# A nanobody against a NifU family protein

Our target is a bacterial NifU family protein.

Target sequence: MAETVTSNGPAAGAGTPATEVGTPATGAGTRERVEAVLEMIRPYVQADGGDIELVDIVEDIVQIRLAGACVGCMYSMMTLQAGIERMLKEQVPEIKAVEAIPF

Starting nanobody, numbered sequentially: QVQLVESGGGLVQAGGSLRLSCAASGFTDTNPLFRWYRQAPGKEREWVAAILTRGGKQYYADSVKGRFTISRDNAKNTVYLQMNSLKPEDTAVYYCNVLEMDSSFESKDYWGQGTQVTVSA

In silico complex, binder last:
């Protein structure tokens, strides 16, 4: 908890309970919070030759388009998507999942 | 180690202004995301604003758009929240937050101790 409880704890290392306390209000900038996190991540993906694009958020599912960081590395795309999903759920708790949208 | 120190809170009448500061140091990430949150008594903490280190793009919650401005001093690791047209519902403890990410996409949040803002009618 102390090492990964990143949601909404005001004290050093303190996490908040997952339920009602620490849950951001829905509609209080969900898209903006998702965009901010994705744009923070984006330079790291671009440094590996990839990219991230936010397509839409539908029923709390974040739809993204990913360009791979490793051409021909099928598992690196899956690992990237999983990492993005984990981070978004931690930072924007109302998000249910991240889906990669084919071109 | 990351350290965040907020200042600038206080008591102000409705319609007034305050400027919060967050002095930040100790980052290992070159592209942290700076954020402001607030928590009113008996309520859940809510996001207020964010600013990207690279490019300086700003994001705001709908409740504060047009009234609050987040900014960052290029010469200092200091983030500001200029709060204008304050309303009693803006009364809260305001927290500075920094989100860092490592190369394994593990995020780390760092929080300040908070600064009280009280807006009287």

Every structure and binding effect here is a computational prediction, and none is a laboratory measurement.

## Step 1: CDR3

We begin with p.Met101Tyr and p.Asp109Leu. The binder's Met101 nestles among target Met40, Ile41, Tyr44 and Met87, while its Asp109 hydrogen-bonds to target Gln91.

Scoring the pair suggests far poorer binding, so the starting design remains the current lead. No reliable arrangement emerges. A rigid ring may crowd methionine's space, and leucine's side chain cannot hydrogen-bond.

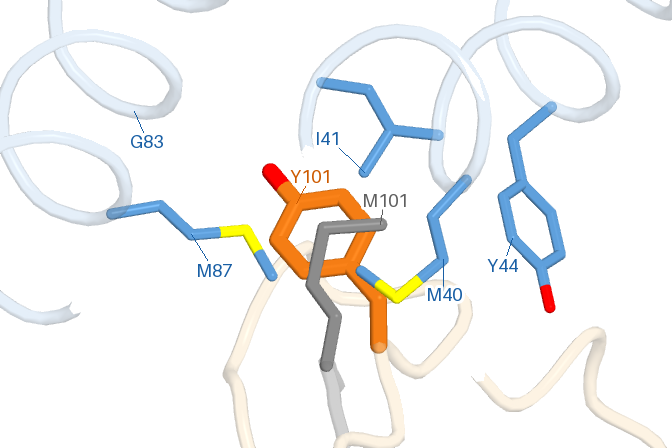
Here is p.Met101Tyr near target Met40, Ile41, Tyr44 and Met87, with the old side chain gray, the new one orange and target residues blue. Only one of the repeated predictions is pictured each time, with dashes for its possible hydrogen bonds; the description keeps to bonds found in a majority of the models.

## Step 2: CDR2 and CDR3

Next come p.Leu52Tyr, p.Arg54Lys, p.Phe105Ile and p.Ser107Gly. On the target, Leu52 touches Glu39 and Met40, and Arg54 touches Pro43. Phe105 meets Leu80 and Gly83, with a backbone hydrogen bond to Arg86. Ser107 touches Met87 and hydrogen-bonds to Glu90.

Relative to the current lead, these swaps make the predicted interaction far weaker. The placement is too uncertain to reveal which is responsible.

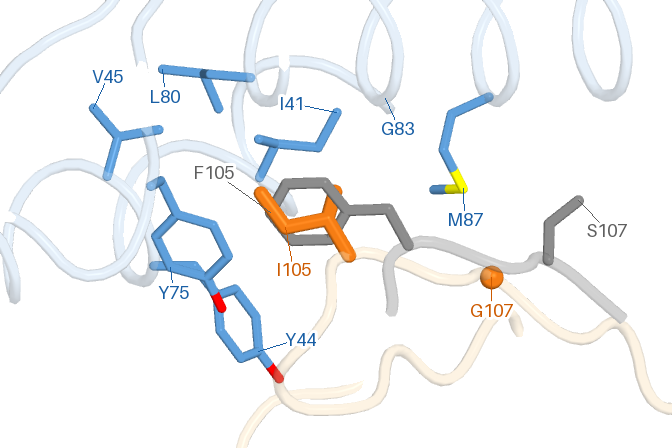
We see p.Phe105Ile and p.Ser107Gly near target Leu80, Gly83 and Met87.

## Step 3: CDR2 and CDR3

Now take p.Leu52Ile and p.Phe105Leu. Leu52 rests against target Glu39 and Met40, and Phe105 against target Leu80, Gly83 and Arg86.

According to the prediction, this variant binds about as well as the current lead, which we keep. The binder shifts, but both replacements retain their partners, plausibly because both stay hydrophobic.

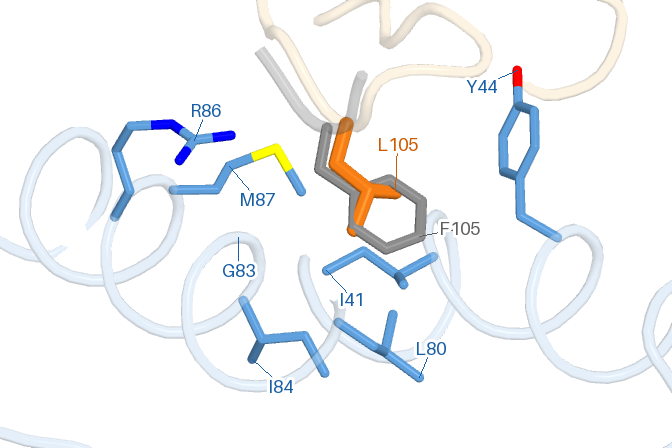
This shows p.Phe105Leu with target Leu80, Gly83 and Arg86.

## Step 4: CDR1 and CDR2

The binder changes by p.Asp29Thr and p.Tyr59Phe. Asp29 hydrogen-bonds to target Tyr44, and Tyr59 lies along target Glu32, Glu35 and Ala36.

What follows for predicted binding is essentially no net effect, and neither swap stays. Thr29 only grazes target Tyr44, Phe59 loses target Glu32, and binder Leu33 leaves target Val37 as the nanobody shifts. These contacts seem dispensable.

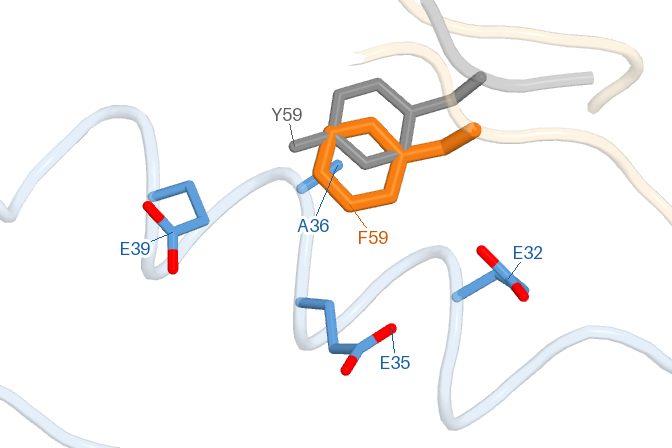
Here p.Tyr59Phe appears beside target Glu32, Glu35 and Ala36.

## Step 5: CDR3

Consider p.Glu100Lys with p.Phe105Leu. Glu100 has no lasting target contact, while Phe105 meets target Leu80, Gly83 and Arg86.

Scoring these swaps suggests poorer binding, so we drop them. Leu105 keeps those partners and Lys100 finds none, but the binder moves and its Asp29 loses the bond to target Tyr44. Since step 3 tolerated Leu105, the charge reversal may act indirectly.

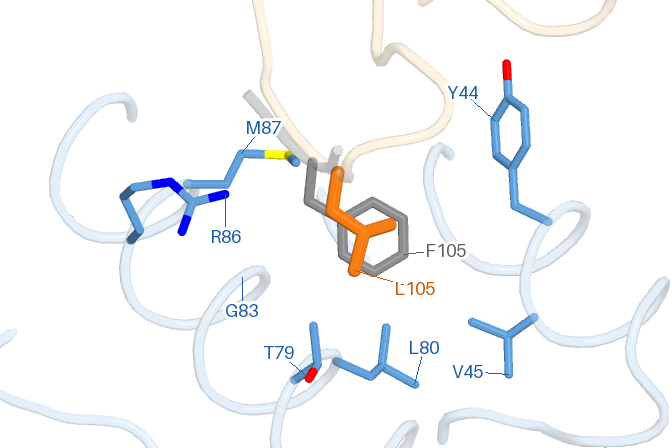
We see p.Phe105Leu near target Leu80, Gly83 and Arg86.

## Step 6: CDR2 and CDR3

Next are p.Arg54His and p.Ser107Lys. Arg54 leans on target Pro43, and Ser107 touches target Met87 and bonds to target Glu90.

Relative to the current lead, the modelled interaction becomes far weaker, with no dependable placement. Lysine might be too long for serine's spot despite the nearby acid, though histidine could equally be responsible.

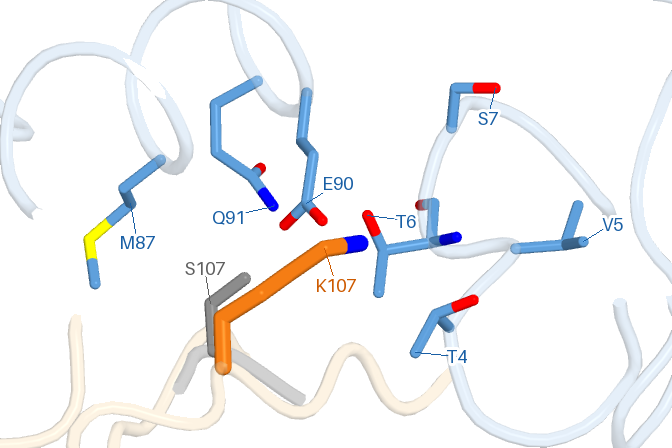
Overlaid on the earlier design's pose, p.Ser107Lys appears near target Met87, Glu90 and Gln91.

## Step 7: CDR1 and CDR2

We turn to p.Leu33Arg and p.Arg54Tyr. Leu33 covers target Ala36, Val37 and Met40, and Arg54 meets target Pro43.

According to the prediction, this variant binds far worse than the current lead and finds no convincing position. Burying a charge against a nonpolar helix face is a plausible cause, though neither swap is tried alone.

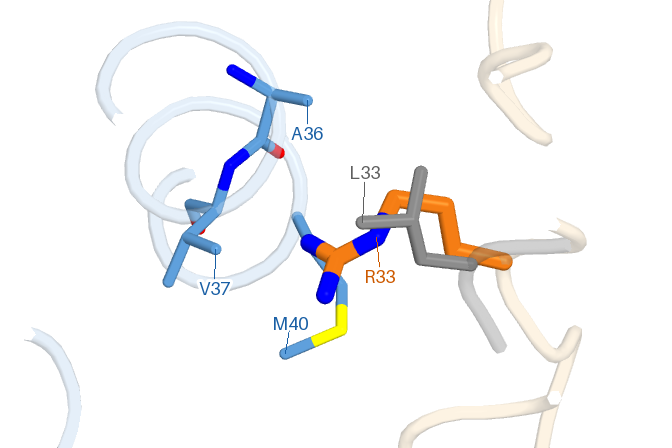
Overlaid on the earlier design's pose, p.Leu33Arg appears beside target Ala36, Val37 and Met40.

## Step 8: CDR3

Here the swaps are p.Met101Ile and p.Phe105Leu. Met101 contacts target Met40, Ile41, Tyr44 and Met87, and Phe105 contacts target Leu80, Gly83 and Arg86.

Predicted binding is impaired, so the current lead stands. Ile101 keeps its partners and adds a backbone hydrogen bond to target Tyr44, but Leu105 loses target Leu80. Binder Asp29 and Leu33 also let go of target Tyr44 and Val37, respectively, so the changed seating may outweigh the gain.

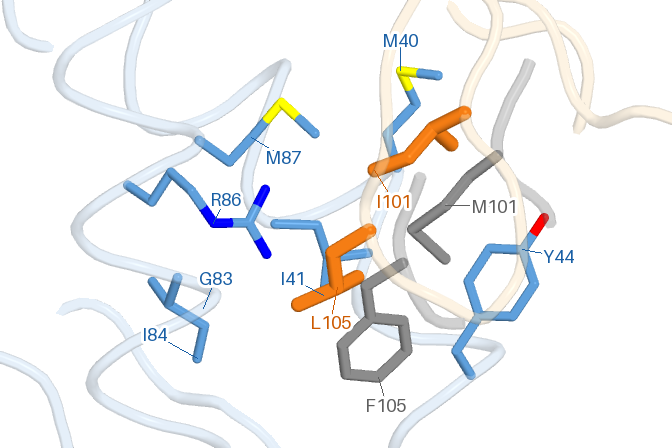
This shows p.Met101Ile and p.Phe105Leu among target Met40, Tyr44, Gly83 and Met87.

## Step 9: CDR3

Now we try p.Met101Val and p.Ser103Arg. Met101 sits among target Met40, Ile41, Tyr44 and Met87, while Ser103 makes no steady contact.

Scoring the pair suggests better binding, and this becomes the current lead. Val101 trades packing against target Tyr44 for a backbone hydrogen bond, while Arg103 lies against that ring. Binder Phe105 gains target Tyr44 and Ile84, and binder Ser104 bonds through backbone to target Arg86. Despite some lost packing elsewhere, the loop seems better seated, with neither swap earning sole credit.

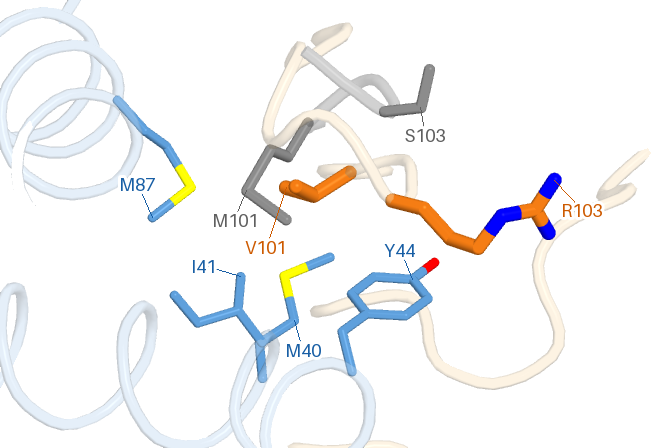
Here are p.Met101Val and p.Ser103Arg with target Met40, Ile41, Tyr44 and Met87.

## Step 10: CDR3

From there come p.Leu99Tyr and p.Glu106His. Leu99 touches target Met40 and Gln91, and Glu106 forms a salt bridge with target Arg86.

Relative to the current lead, the predicted interaction is weaker, so neither stays. Tyr99 additionally reaches target Val37 and Met87, but His106 only brushes target Arg86, and binder Val101 loses target Ile41. The extra bulk apparently fails to repay these losses.

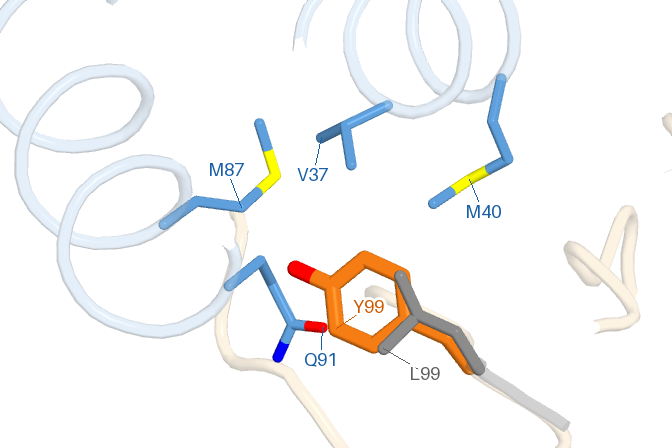
We see p.Leu99Tyr among target Val37, Met40, Met87 and Gln91.

## Step 11: CDR1 and CDR3

This step combines p.Asp29Ser, p.Pro32Ile, p.Leu99Asn and p.Glu100Pro. Asp29, Pro32 and Glu100 skim target Met40, with Asp29 also grazing target Tyr44. Leu99 rests against target Met40 and Gln91.

According to the prediction, the variant binds far worse than the current lead. Asn99 hydrogen-bonds to target Gln91 but leaves Met40, and binder Asp109 loses its own bond to Gln91. The other replacements make little or no contact. Lost hydrophobic cover or a proline-distorted loop could be responsible.

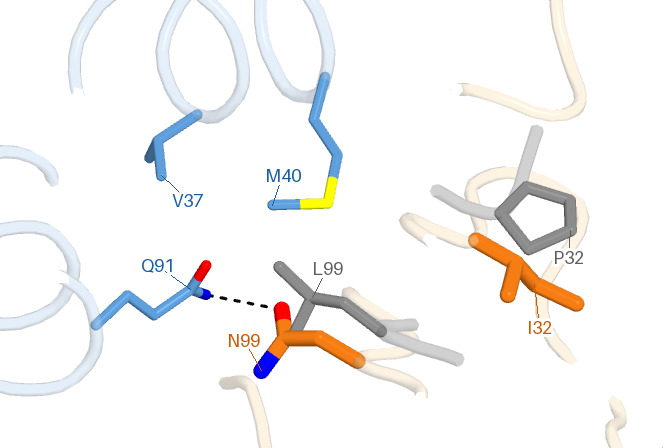
This shows p.Leu99Asn and p.Pro32Ile near target Val37, Met40 and Gln91.

## Step 12: CDR3

The binder changes by p.Val101Ile and p.Phe105Leu. Val101 touches target Met40, Ile41 and Met87, with a backbone bond to Tyr44. Phe105 now spans target Ile41, Tyr44, Leu80, Gly83, Ile84 and Met87.

What follows is impaired predicted binding, and the current lead stays. Ile101 touches target Tyr44 but loses the hydrogen bond. Leu105 has only target Gly83 and a backbone bond to Arg86, suggesting that in this arrangement it underfills the hydrophobic patch.

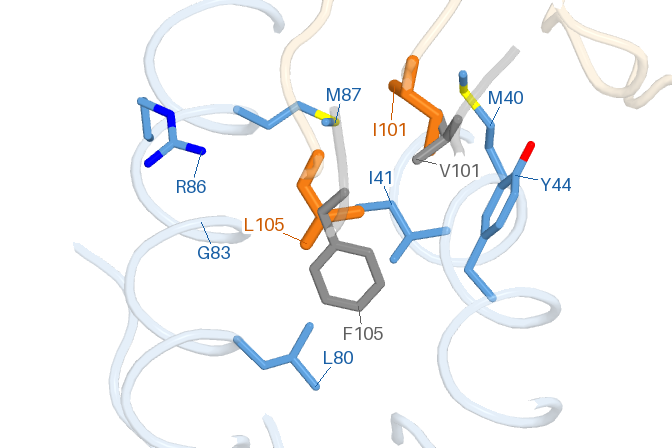
Here p.Val101Ile and p.Phe105Leu appear with target Ile41, Tyr44, Gly83 and Met87.

## Step 13: CDR2 and CDR3

Next are p.Leu52Tyr and p.Asp102Ile. Leu52 lies against target Glu39 and Met40, and Asp102 just brushes target Tyr44.

Scoring them suggests far poorer binding, with no trustworthy placement, so both are dropped. Tyr52 also features in step 2, hinting that its ring crowds this helix, though it is never isolated.

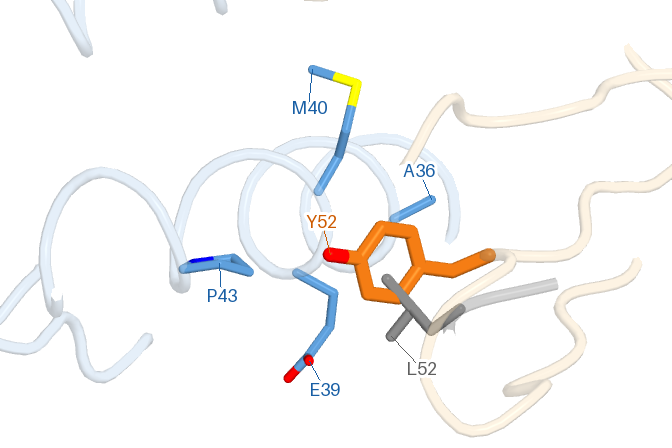
We see p.Leu52Tyr beside target Ala36, Glu39, Met40 and Pro43.

## Step 14: CDR2 and CDR3

Consider p.Tyr59Ser, p.Leu99Phe, p.Arg103Ser and p.Asp109Thr. On the target, Tyr59 covers Glu32, Glu35 and Ala36, Leu99 meets Met40 and Gln91, Arg103 touches Tyr44, and Asp109 bonds to Gln91.

Relative to the current lead, the computed interaction is far weaker. Thr109 keeps its bond and Phe99 adds target Val37 and Met87, but both serines give up nearly all contact, a likely cost. As with Tyr99, binder Val101 loses target Ile41, so a ring at 99 may displace it.

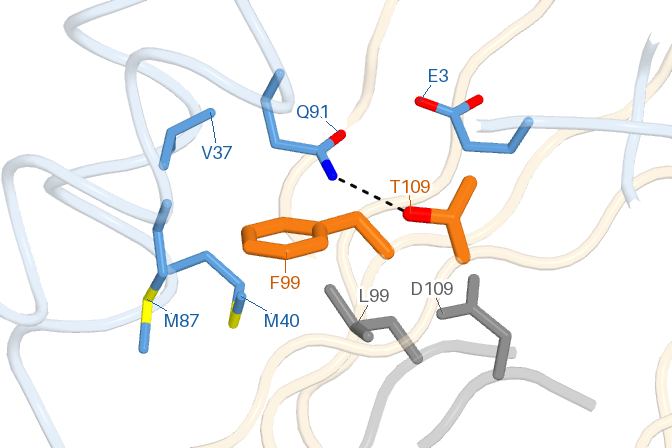
This shows p.Leu99Phe and p.Asp109Thr near target Val37, Met40, Met87 and Gln91.

## Step 15: CDR1, CDR2 and CDR3

Now come p.Pro32Leu, p.Gly55Asn, p.Val101Ile and p.Phe105Leu. Pro32 skims target Met40, and Gly55 has no steady partner. Val101 and Phe105 share the patch around target Ile41, Tyr44 and Met87.

According to the prediction, this variant binds better, and it becomes the current lead. Asn55 hydrogen-bonds to target Glu39, which binder Arg54 now grips through a salt bridge and a bond to its backbone. Ile101 preserves valine's contacts, and Leu105 meets target Ile41, Gly83, Ile84 and Arg86.

Compare step 12: adding the swaps at 32 and 55 turns a predicted loss into a gain. Leu32 still only skims target Met40, so Asn55 is the likelier contributor.

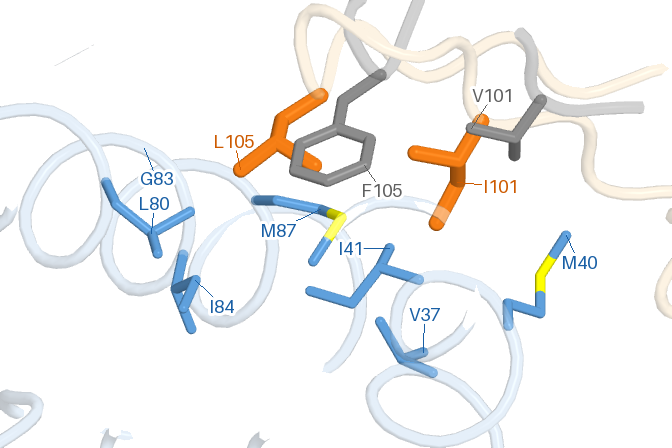
Here are p.Val101Ile and p.Phe105Leu among target Met40, Ile41, Ile84 and Met87.

## Step 16: CDR1, CDR2 and CDR3

The swaps are p.Leu33Ile, p.Leu52Lys, p.Tyr59Arg and p.Arg103Ala. On the target, Leu33 touches Ala36 and Met40, Leu52 touches Glu39 and Met40, and Tyr59 covers Glu32, Glu35 and Ala36. Arg103 meets Tyr44 and forms a salt bridge with Asp48.

Predicted binding is severely impaired, and no credible arrangement emerges. Added positive charge near the target's glutamates may not compensate for lost packing and a lost salt bridge.

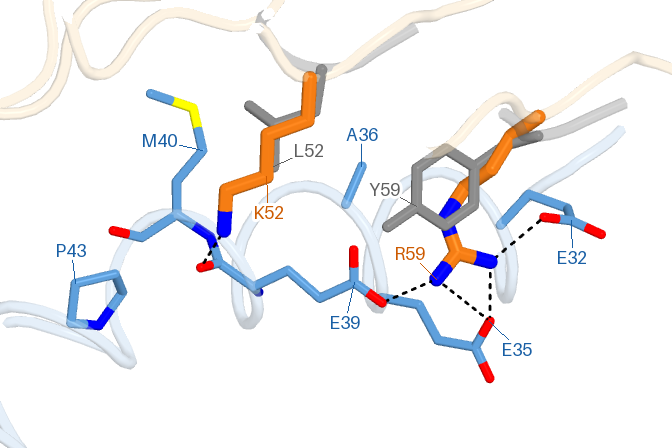
We see p.Tyr59Arg and p.Leu52Lys beside target Glu32, Glu35, Glu39 and Met40.

## What this target wants

The best design comes from step 15. It has a confidently modelled interface and is predicted to bind far better than the start, carrying p.Pro32Leu, p.Gly55Asn, p.Met101Ile, p.Ser103Arg and p.Phe105Leu.

Final sequence: QVQLVESGGGLVQAGGSLRLSCAASGFTDTNLLFRWYRQAPGKEREWVAAILTRNGKQYYADSVKGRFTISRDNAKNTVYLQMNSLKPEDTAVYYCNVLEIDRSLESKDYWGQGTQVTVSA

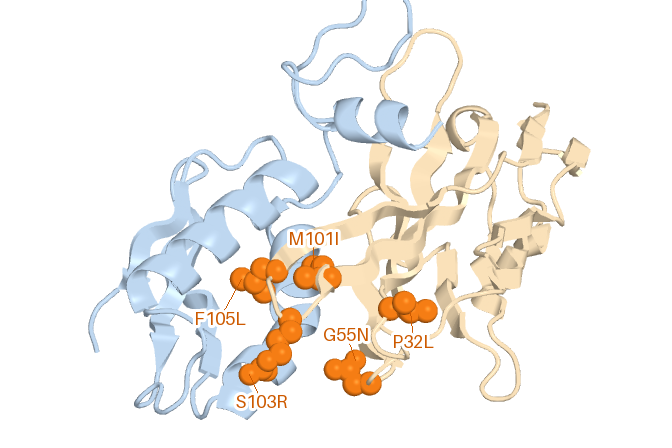
The final complex shows the target in pale blue, the binder in pale orange and side chains changed from the start as orange spheres.

The predictions favor aliphatic side chains at binder positions 33, 52, 99 and 101, surrounding target Met40. Position 105 takes phenylalanine or, in suitable company, leucine against target Ile41 and Ile84. An aromatic ring at 59 covers target Glu35 and Ala36.

Around this core, they favor matched polar partners: binder Arg54 and Asn55 for target Glu39, binder Arg103 for target Tyr44 and Asp48, and binder Glu106 for target Arg86. Binder Arg35, Ser107 and Asp109 supply hydrogen bonds to target Gln91.

They discourage rings at binder positions 52, 99 and 101, positive charges at 33, 52 and 107, and small side chains at 59 and 103. Each warning rests on combined swaps, so treat it as a tendency.